# Varying a nanobody against a Calx-beta domain-containing protein

The target was a Calx-beta domain-containing protein from Hyphomicrobiales.

Target sequence: MSRKLSSNLRVRAAVTPQDISAARTSPFLDVSGAGRVLAAVTVATVAATKKVTVQFRQATDAAGTGARNLGSAVEKVAPAGGAALDLIAEVKVEDLDDDCAFVAVVLSSDNGSAVNGSAMLILGDNRFNP

Starting nanobody, numbered sequentially along the chain: QVQLQESGGGLVQAGGSLRLSCAASGTLSGFLARGWYRQAPGKEREFVATIFFDGSTYYADSVKGRFTISRDNAKNTVYLQMNSLKPEDTAVYYCAVLLILNRETLEAKYYWGQGTQVTVSS

Structure prediction before any mutation:
Amino acid sequence: MSRKLSSNLRVRAAVTPQDISAARTSPFLDVSGAGRVLAAVTVATVAATKKVTVQFRQATDAAGTGARNLGSAVEKVAPAGGAALDLIAEVKVEDLDDDCAFVAVVLSSDNGSAVNGSAMLILGDNRFNP
Amino acid sequence: QVQLQESGGGLVQAGGSLRLSCAASGTLSGFLARGWYRQAPGKEREFVATIFFDGSTYYADSVKGRFTISRDNAKNTVYLQMNSLKPEDTAVYYCAVLLILNRETLEAKYYWGQGTQVTVSS
Repeated sequence: MSRKLSSNLRVRAAVTPQDISAARTSPFLDVSGAGRVLAAVTVATVAATKKVTVQFRQATDAAGTGARNLGSAVEKVAPAGGAALDLIAEVKVEDLDDDCAFVAVVLSSDNGSAVNGSAMLILGDNRFNP
Repeated sequence: QVQLQESGGGLVQAGGSLRLSCAASGTLSGFLARGWYRQAPGKEREFVATIFFDGSTYYADSVKGRFTISRDNAKNTVYLQMNSLKPEDTAVYYCAVLLILNRETLEAKYYWGQGTQVTVSS
């Protein structure tokens, strides 16, 4: 008997390290076979009160056909003194529209000056593992 | 290269508790996740718990509320506190770390410990 879904997390590069003071969109990646998609986001020092924003997008194909938001944006605000910011954002594959099987992530920051950020997508199965 | 060493396994009666530890040798800069998996004889390895680099945690439904993953960054160690143990929890428990191999390309890979036996008798 074969399993339909992996018990291990699968990792895909999404936003390679670059300035995210302008919004950066990852490629659209096929999430078929996953139950959950996590964005593991790392950002260099963000000034106090400024934030990083993570927004998932869904699409019908790898070219981004019909792209539209998937879920609400996730934000993390830098503390007093500023800080490097790390966060995990999550969407469930069951929440994609019926015609969508591709997911991208948009990273941005209102830091006011250049700040590097990156994101990896982690594909899991929320029925059998994260 | 990262090496992981589990400890704290053993024999315990149902309803009991154990605390597993996983010490990592070497530098873990760039880890995404550290976690615990288990494998009973004749079964596939299954997910138990994960803690991500930002501190967020995830648990398999079968252990949620009974098991707690935590970390001590100063000791480069993650823990799995296992309470209210059941015979179904009997397995070899493996710790794992998901490391970034290349920060420019964001390639990543799992590394696994050798495992520690947990046996829960009824």

All structures and binding effects here were computed rather than measured, and they may be mistaken.

## CDR3 and the target's N-terminal stretch

The first variant combined T50I with Y110I, and predicted binding was essentially unchanged. In the binder's CDR3, Tyr110 had rested against target Leu9 and hydrogen-bonded to its backbone; isoleucine kept the packing but had no hydroxyl for the bond. In CDR2, Ile50 reached target Phe128, where threonine had found no steady partner. Gains and losses may have cancelled, and the starting design remained the parent sequence.

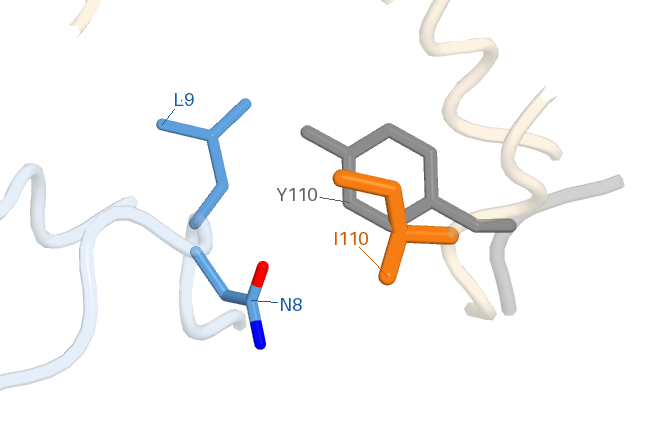
Y110I beside target Asn8 and Leu9, with the old side chain in gray, the new one in orange and target residues in blue. Dashes in these pictures mark polar contacts in a single prediction; only those that persist from model to model count as bonds in the text.

With D54L, R103F, L106Y and Y110M together, predicted binding was reduced. The binder's Asp54 and Tyr110 had both hydrogen-bonded to target backbone, Leu106 had lain against target Ala13, Pro17 and Met120, and Arg103 had grazed that same proline. Leucine and methionine could not supply those bonds, but the variant had no reliable placement, so the cause stayed open.

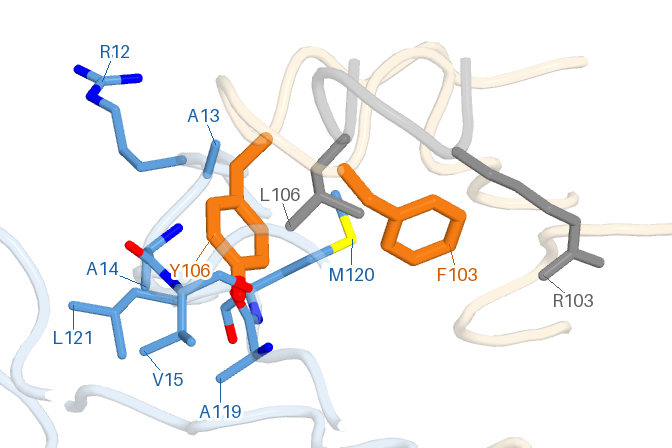
L106Y and R103F overlaid on the parent pose, near target Arg12, Ala13 and Met120.

The modelled interface improved with E104H and Y110E, both in CDR3. Binder His104 brushed target Thr16 and Pro17 much as the glutamate had. Glu110 gave up the tyrosine's hold on target Leu9 and only skimmed Leu5 and Ser6, while binder Tyr58 lost contact with target Leu38. These contacts did not explain the gain, and neither change could be credited alone. Both entered the parent sequence.

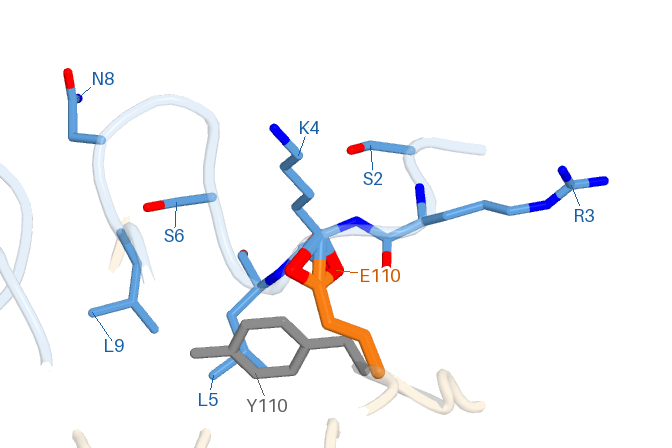
Y110E beside the target's N-terminal residues, including Leu5, Ser6 and Leu9.

## CDR1, CDR2 and the target's strands

Pairing L32T with T105F greatly reduced predicted binding. Leu32, in the binder's CDR1, had leaned on target Met120, whereas Thr105 in CDR3 had hardly reached target Ala13. No dependable complex emerged. A small polar residue may have covered the methionine poorly, or the new phenyl ring may have lacked room.

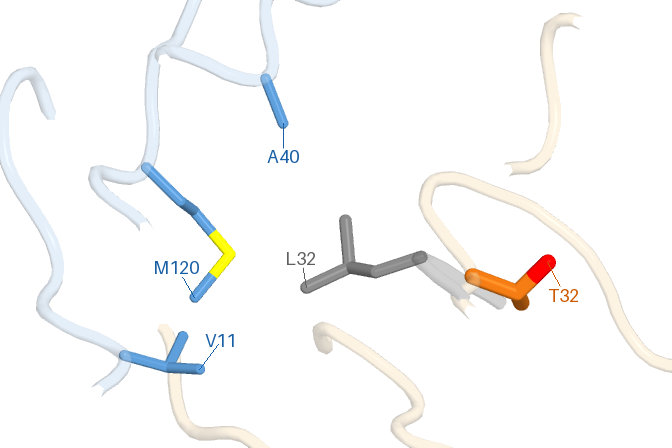
L32T overlaid on the parent pose, with target Val11, Ala40 and Met120.

D54Q on its own made the modelled interface deteriorate. The binder's aspartate had hydrogen-bonded to the backbone of target Ile88; glutamine lay along Asp86, Leu87 and Ile88 without that bond. Farther away, binder Leu98 let go of target Val11, and binder Leu106 of target Pro17. The cost could have come from the missing bond, the missing charge or the loosening of CDR3.

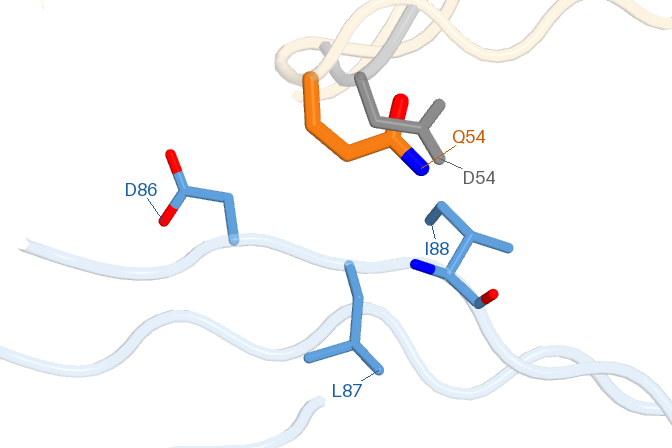
D54Q against target Asp86, Leu87 and Ile88.

Predicted binding fell sharply for the variant carrying L32Y, Y58R, R103L and E110R. Tyr58, in the binder's CDR2, had touched target Arg36 and Pro130 and hydrogen-bonded to Glu90. Binder Leu32 had met target Met120, while the other two positions made only glancing contacts. The variant could not be placed with confidence, leaving the effects of added bulk and altered charge unresolved.

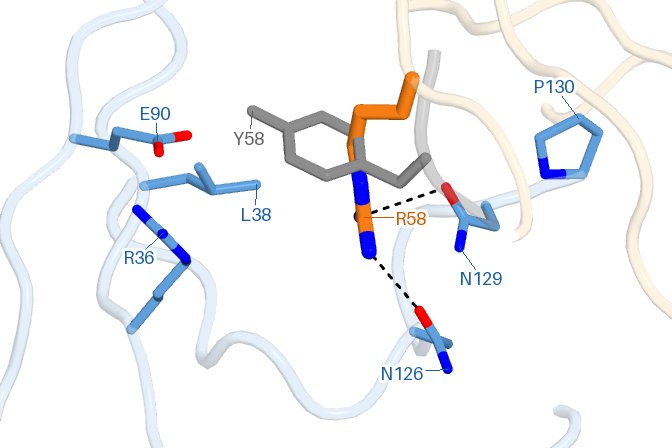
Y58R among target Arg36, Leu38, Glu90 and Pro130.

L32I, F52L, Y58W and V97P, made together, caused a large deterioration of the modelled interface. Binder Phe52 had covered target Leu38 and Ile88, and its ring was now gone, as was the Tyr58 hydroxyl that bonded to target Glu90. Binder Val97 had no steady contact, but proline there could have distorted the base of CDR3. With no trustworthy pose, none of this could be separated from the altered branching at binder position 32.

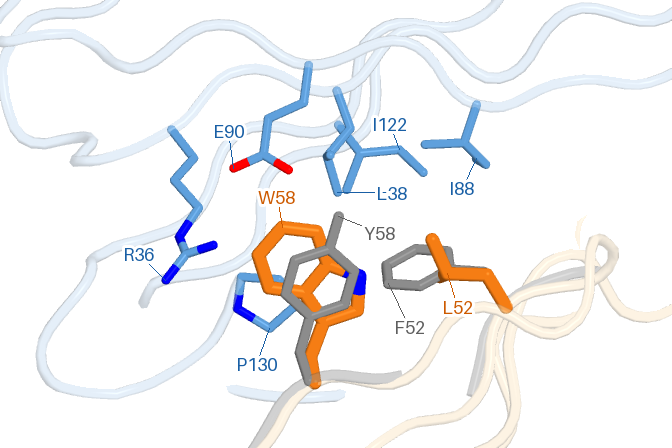
Y58W and F52L overlaid on the parent pose, with target Arg36, Leu38, Ile88 and Glu90.

The single change Y58E reduced predicted binding. The binder's new glutamate formed a salt bridge with target Arg36, but lost the tyrosine's hydrogen bond to target Glu90 and its packing against Pro130. A carboxylate so near Glu90 was probably unwelcome, which suggested that pairing with this acid mattered more than pairing with the arginine.

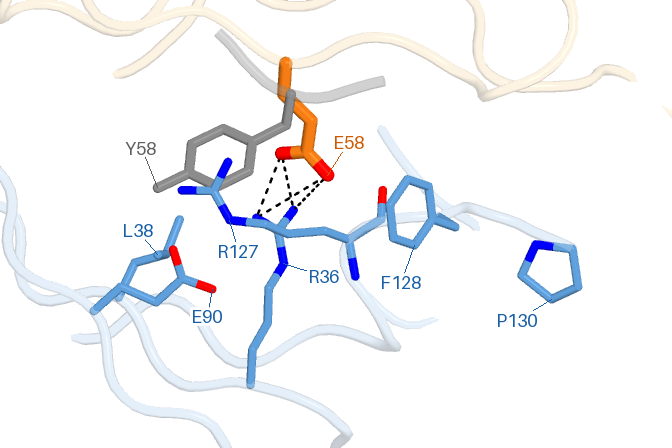
Y58E with target Arg36, Glu90 and Pro130.

## The CDR3 tip and the central hydrophobic patch

L106G improved the modelled interface. The binder's leucine had sat against target Ala13, Pro17 and Met120; glycine only brushed Val11, Arg12, Ala13 and Met120, and the nanobody shifted. Its Arg103 and His104 settled onto target Pro17 and its Ala108 onto Val11, although its Leu32 left Met120 and its Leu98 left Val11. Removing the side chain, or freeing the backbone, apparently let neighbouring residues seat better. Gly106 joined His104 and Glu110 in the parent sequence.

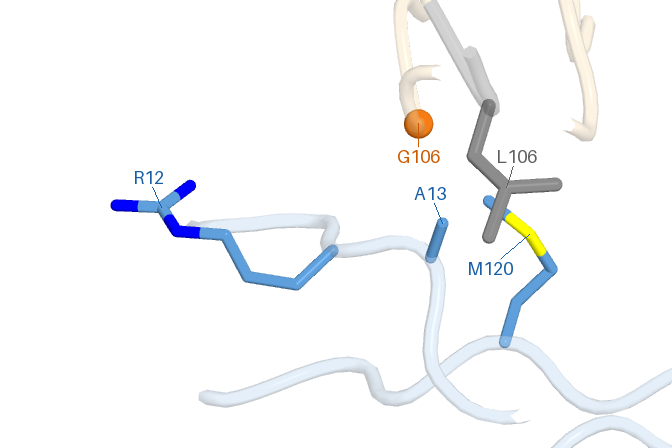
L106G near target Arg12, Ala13 and Met120, with the earlier binder overlaid on the new pose.

When D54F was combined with Y58L, predicted binding was much reduced. The binder's Asp54 had bonded to the backbone of target Ile88, and its Tyr58 to target Glu90. Neither hydrophobic replacement could do so. Losing both polar anchors of CDR2 was a plausible cause, though the variant's position was too uncertain to confirm it.

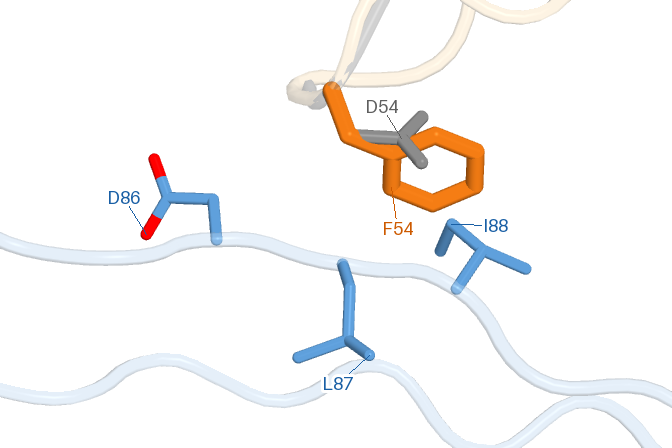
D54F overlaid on the parent pose, beside target Asp86, Leu87 and Ile88.

The modelled interface deteriorated severely with F53N and I100M. Binder Phe53 had spread across target Ala40, Val41, Asp86 and Ile88, and binder Ile100 had rested on target Met120. A small amide seemed a poor substitute for a ring spanning two strands, but the more flexible methionine may also have contributed, and no convincing pose was found.

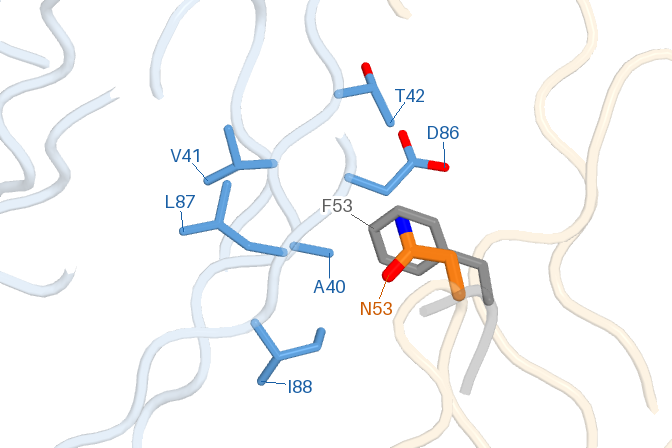
F53N facing target Ala40, Val41, Asp86 and Ile88.

R103N with T105W, at the tip of CDR3, strongly reduced predicted binding. The binder's Arg103 had lain against target Pro17, and its Thr105 had just reached Ala13. Asparagine may have been too short for the proline, or tryptophan too large for its site; the complex was too poorly defined to tell. Both variants with an aromatic residue at position 105 had now fared badly, though neither isolated it.

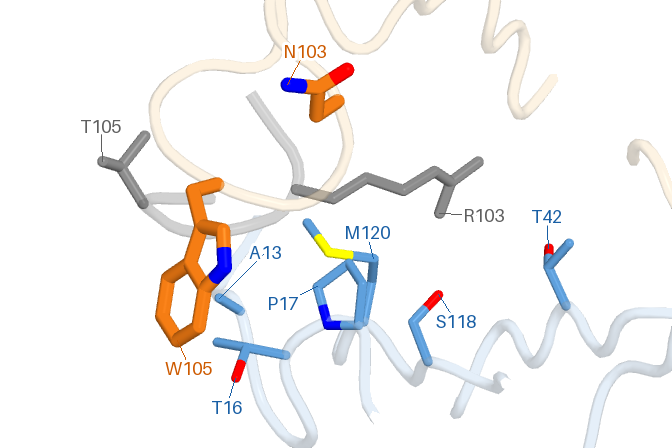
R103N and T105W overlaid on the parent pose, with target Ala13, Thr16, Pro17 and Met120.

After E110V alone, the modelled interface deteriorated. Neither glutamate nor valine at this binder position held a steady contact, so the contacts offered no explanation. A longer-range attraction to a basic target residue such as Arg127 was one possible advantage of the acid.

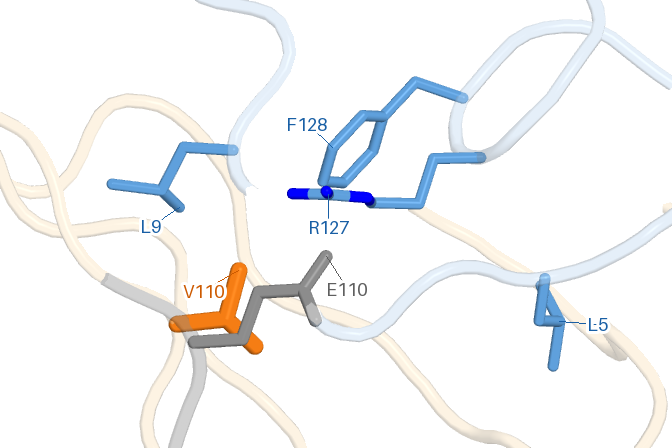
E110V near target Leu5, Leu9, Arg127 and Phe128.

A large drop in predicted binding followed L32D and F52V. Binder Leu32 had touched target Ile122, and binder Phe52 had covered target Leu38, Ile88 and Phe128. The variant gave no reliable pose. Burying a carboxylate among hydrocarbon side chains is costly, and valine fills far less space than phenylalanine, so either change could have spoiled this patch.

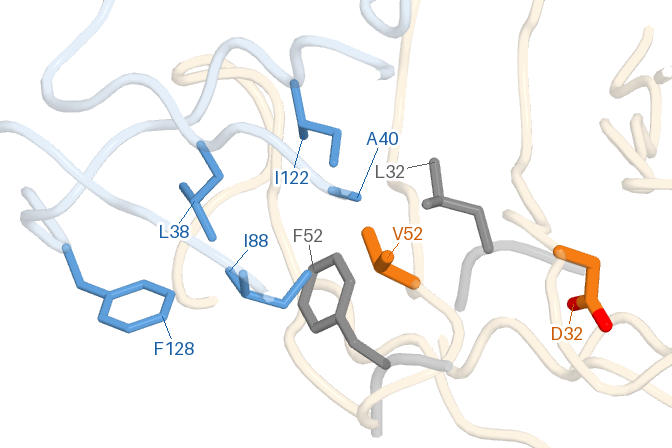
F52V and L32D with target Leu38, Ile88, Ile122 and Phe128.

Predicted binding was reduced by H104G. The binder's histidine had packed against target Pro17, whereas glycine merely skirted Ala13, Thr16 and Pro17. Flat rings often sit well on proline, so the loss probably reflected that missing surface, perhaps along with extra mobility in a loop that already held Gly106.

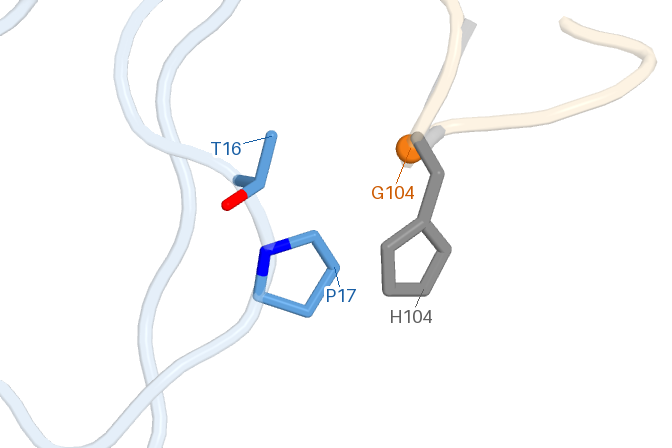
H104G beside target Thr16 and Pro17.

With A108L, farther along CDR3, the modelled interface deteriorated. Alanine and leucine both contacted target Val11, and the larger side chain gained no new partner. The contacts gave no clear reason, although the closely fitted loop may have had little room to spare.

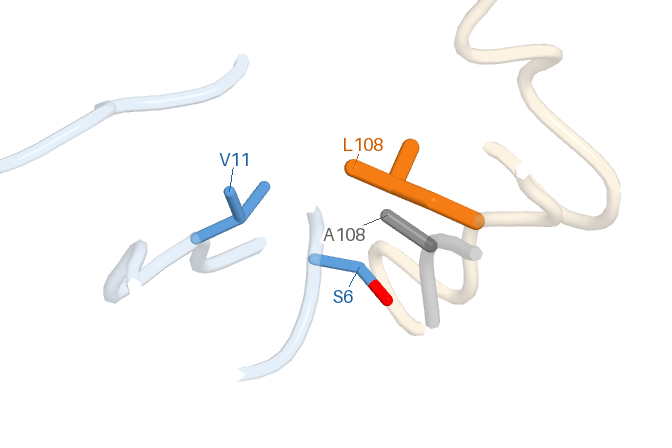
A108L with target Ser6 and Val11.

## The polar edge of CDR2

A variant bearing L32I, D54E, Y58K and Y59D showed improved predicted binding. Binder Ile32 kept target Ile122 and added Ala40. Binder Glu54 stayed against target Asp86, Leu87 and Ile88, but without the aspartate's backbone hydrogen bond. Where Tyr58 had hydrogen-bonded to target Glu90, Lys58 formed a salt bridge with it and a hydrogen bond to target Asn129, despite the like charge of Arg36 nearby. Binder position 59 had no steady contact before or after.

Elsewhere, the binder's Ala96, Leu98 and Glu110 gained contacts with target Phe128, Val11 and Leu9, respectively. The lysine's pairing and the wider hydrophobic contact were plausible contributors, but no change was tested alone. All four passed into the parent sequence.

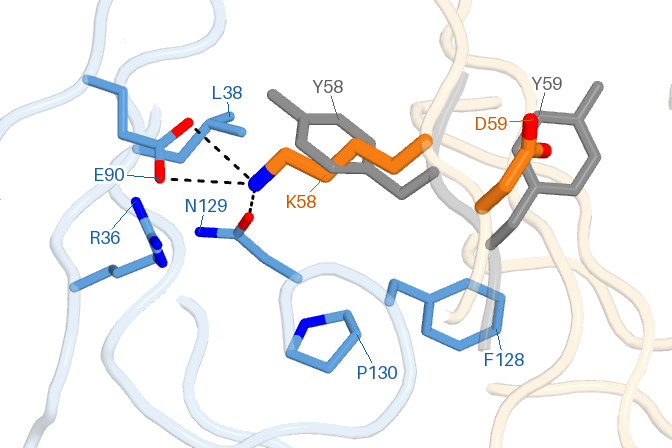
Y58K and Y59D with target Arg36, Glu90, Asn129 and Pro130.

E54D together with G106A reduced predicted binding. Binder Asp54 regained the bond to the backbone of target Ile88 while losing touch with Asp86, and binder Ala106 pressed on target Val11, Arg12 and Ala13, which glycine had only brushed. However, the nanobody shifted, its Ala33 leaving target Phe128 and its Tyr37 losing both packing and a backbone hydrogen bond at target Arg127. Even a methyl group at position 106 may have disturbed the seating, though the shorter acid could share the blame. Neither change was kept.

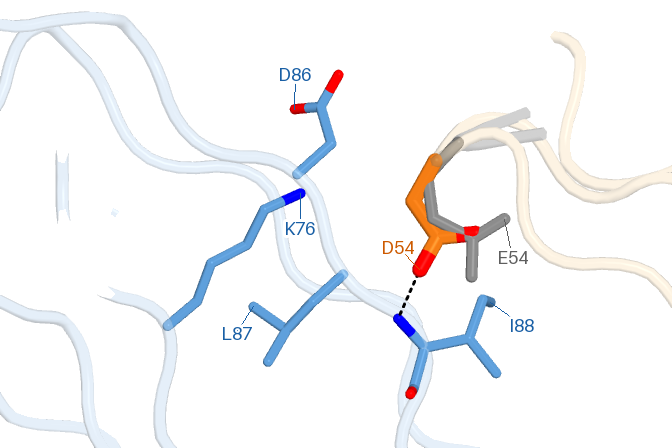
E54D beside target Lys76, Asp86, Leu87 and Ile88.

## The interface as a whole

The best design carried L32I, D54E, Y58K, Y59D, E104H, L106G and Y110E. Its predicted binding was greatly improved over the start, and its interface was modelled with moderate confidence.

Final sequence: QVQLQESGGGLVQAGGSLRLSCAASGTLSGFIARGWYRQAPGKEREFVATIFFEGSTKDADSVKGRFTISRDNAKNTVYLQMNSLKPEDTAVYYCAVLLILNRHTGEAKEYWGQGTQVTVSS

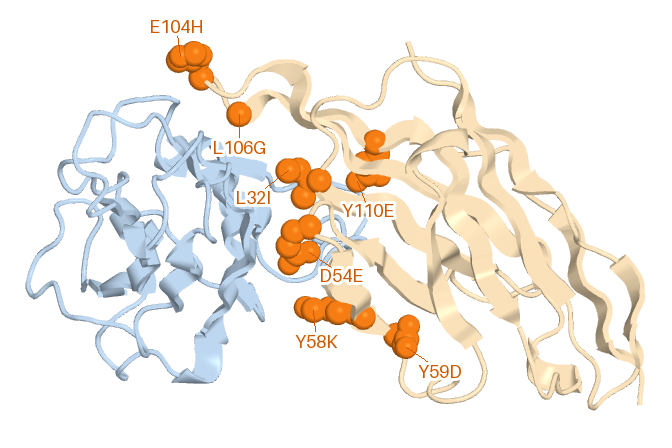
The final complex, with the target in pale blue, the binder in pale orange and side chains that differ from the start as orange spheres.

The predictions favored a hydrophobic centre on the target's strands. The binder's aromatic Phe52 and Phe53 covered target Leu38, Ala40 and Ile88, while its aliphatic Ile32, Leu98 and Ile100 between them met target Val11, Met120 and Ile122. Framework residues Tyr37, Phe47 and Trp112 extended the binder's footprint onto the target's C-terminal Arg127 and Pro130.

Around that centre, the predictions favored an acid at binder position 54, a partner for target Glu90 at position 58, such as lysine or tyrosine, and glutamate at 110, which ended up paired with target Arg127. In CDR3 they preferred glycine at 106 and alanine at 108, with Arg103 and His104 providing surface against target Pro17.

The changes to avoid, on these predictions, were an acid at binder position 58, glutamine at 54, glycine at 104, leucine at 106 or 108, and valine at 110. Polar residues at 32 or 53, smaller ones at 52, hydrophobic ones at 54 and aromatic ones at 105 were also disfavored, though only ever alongside other changes. An added local contact was no guarantee of better predicted binding, which seemed to depend on how the whole nanobody sat.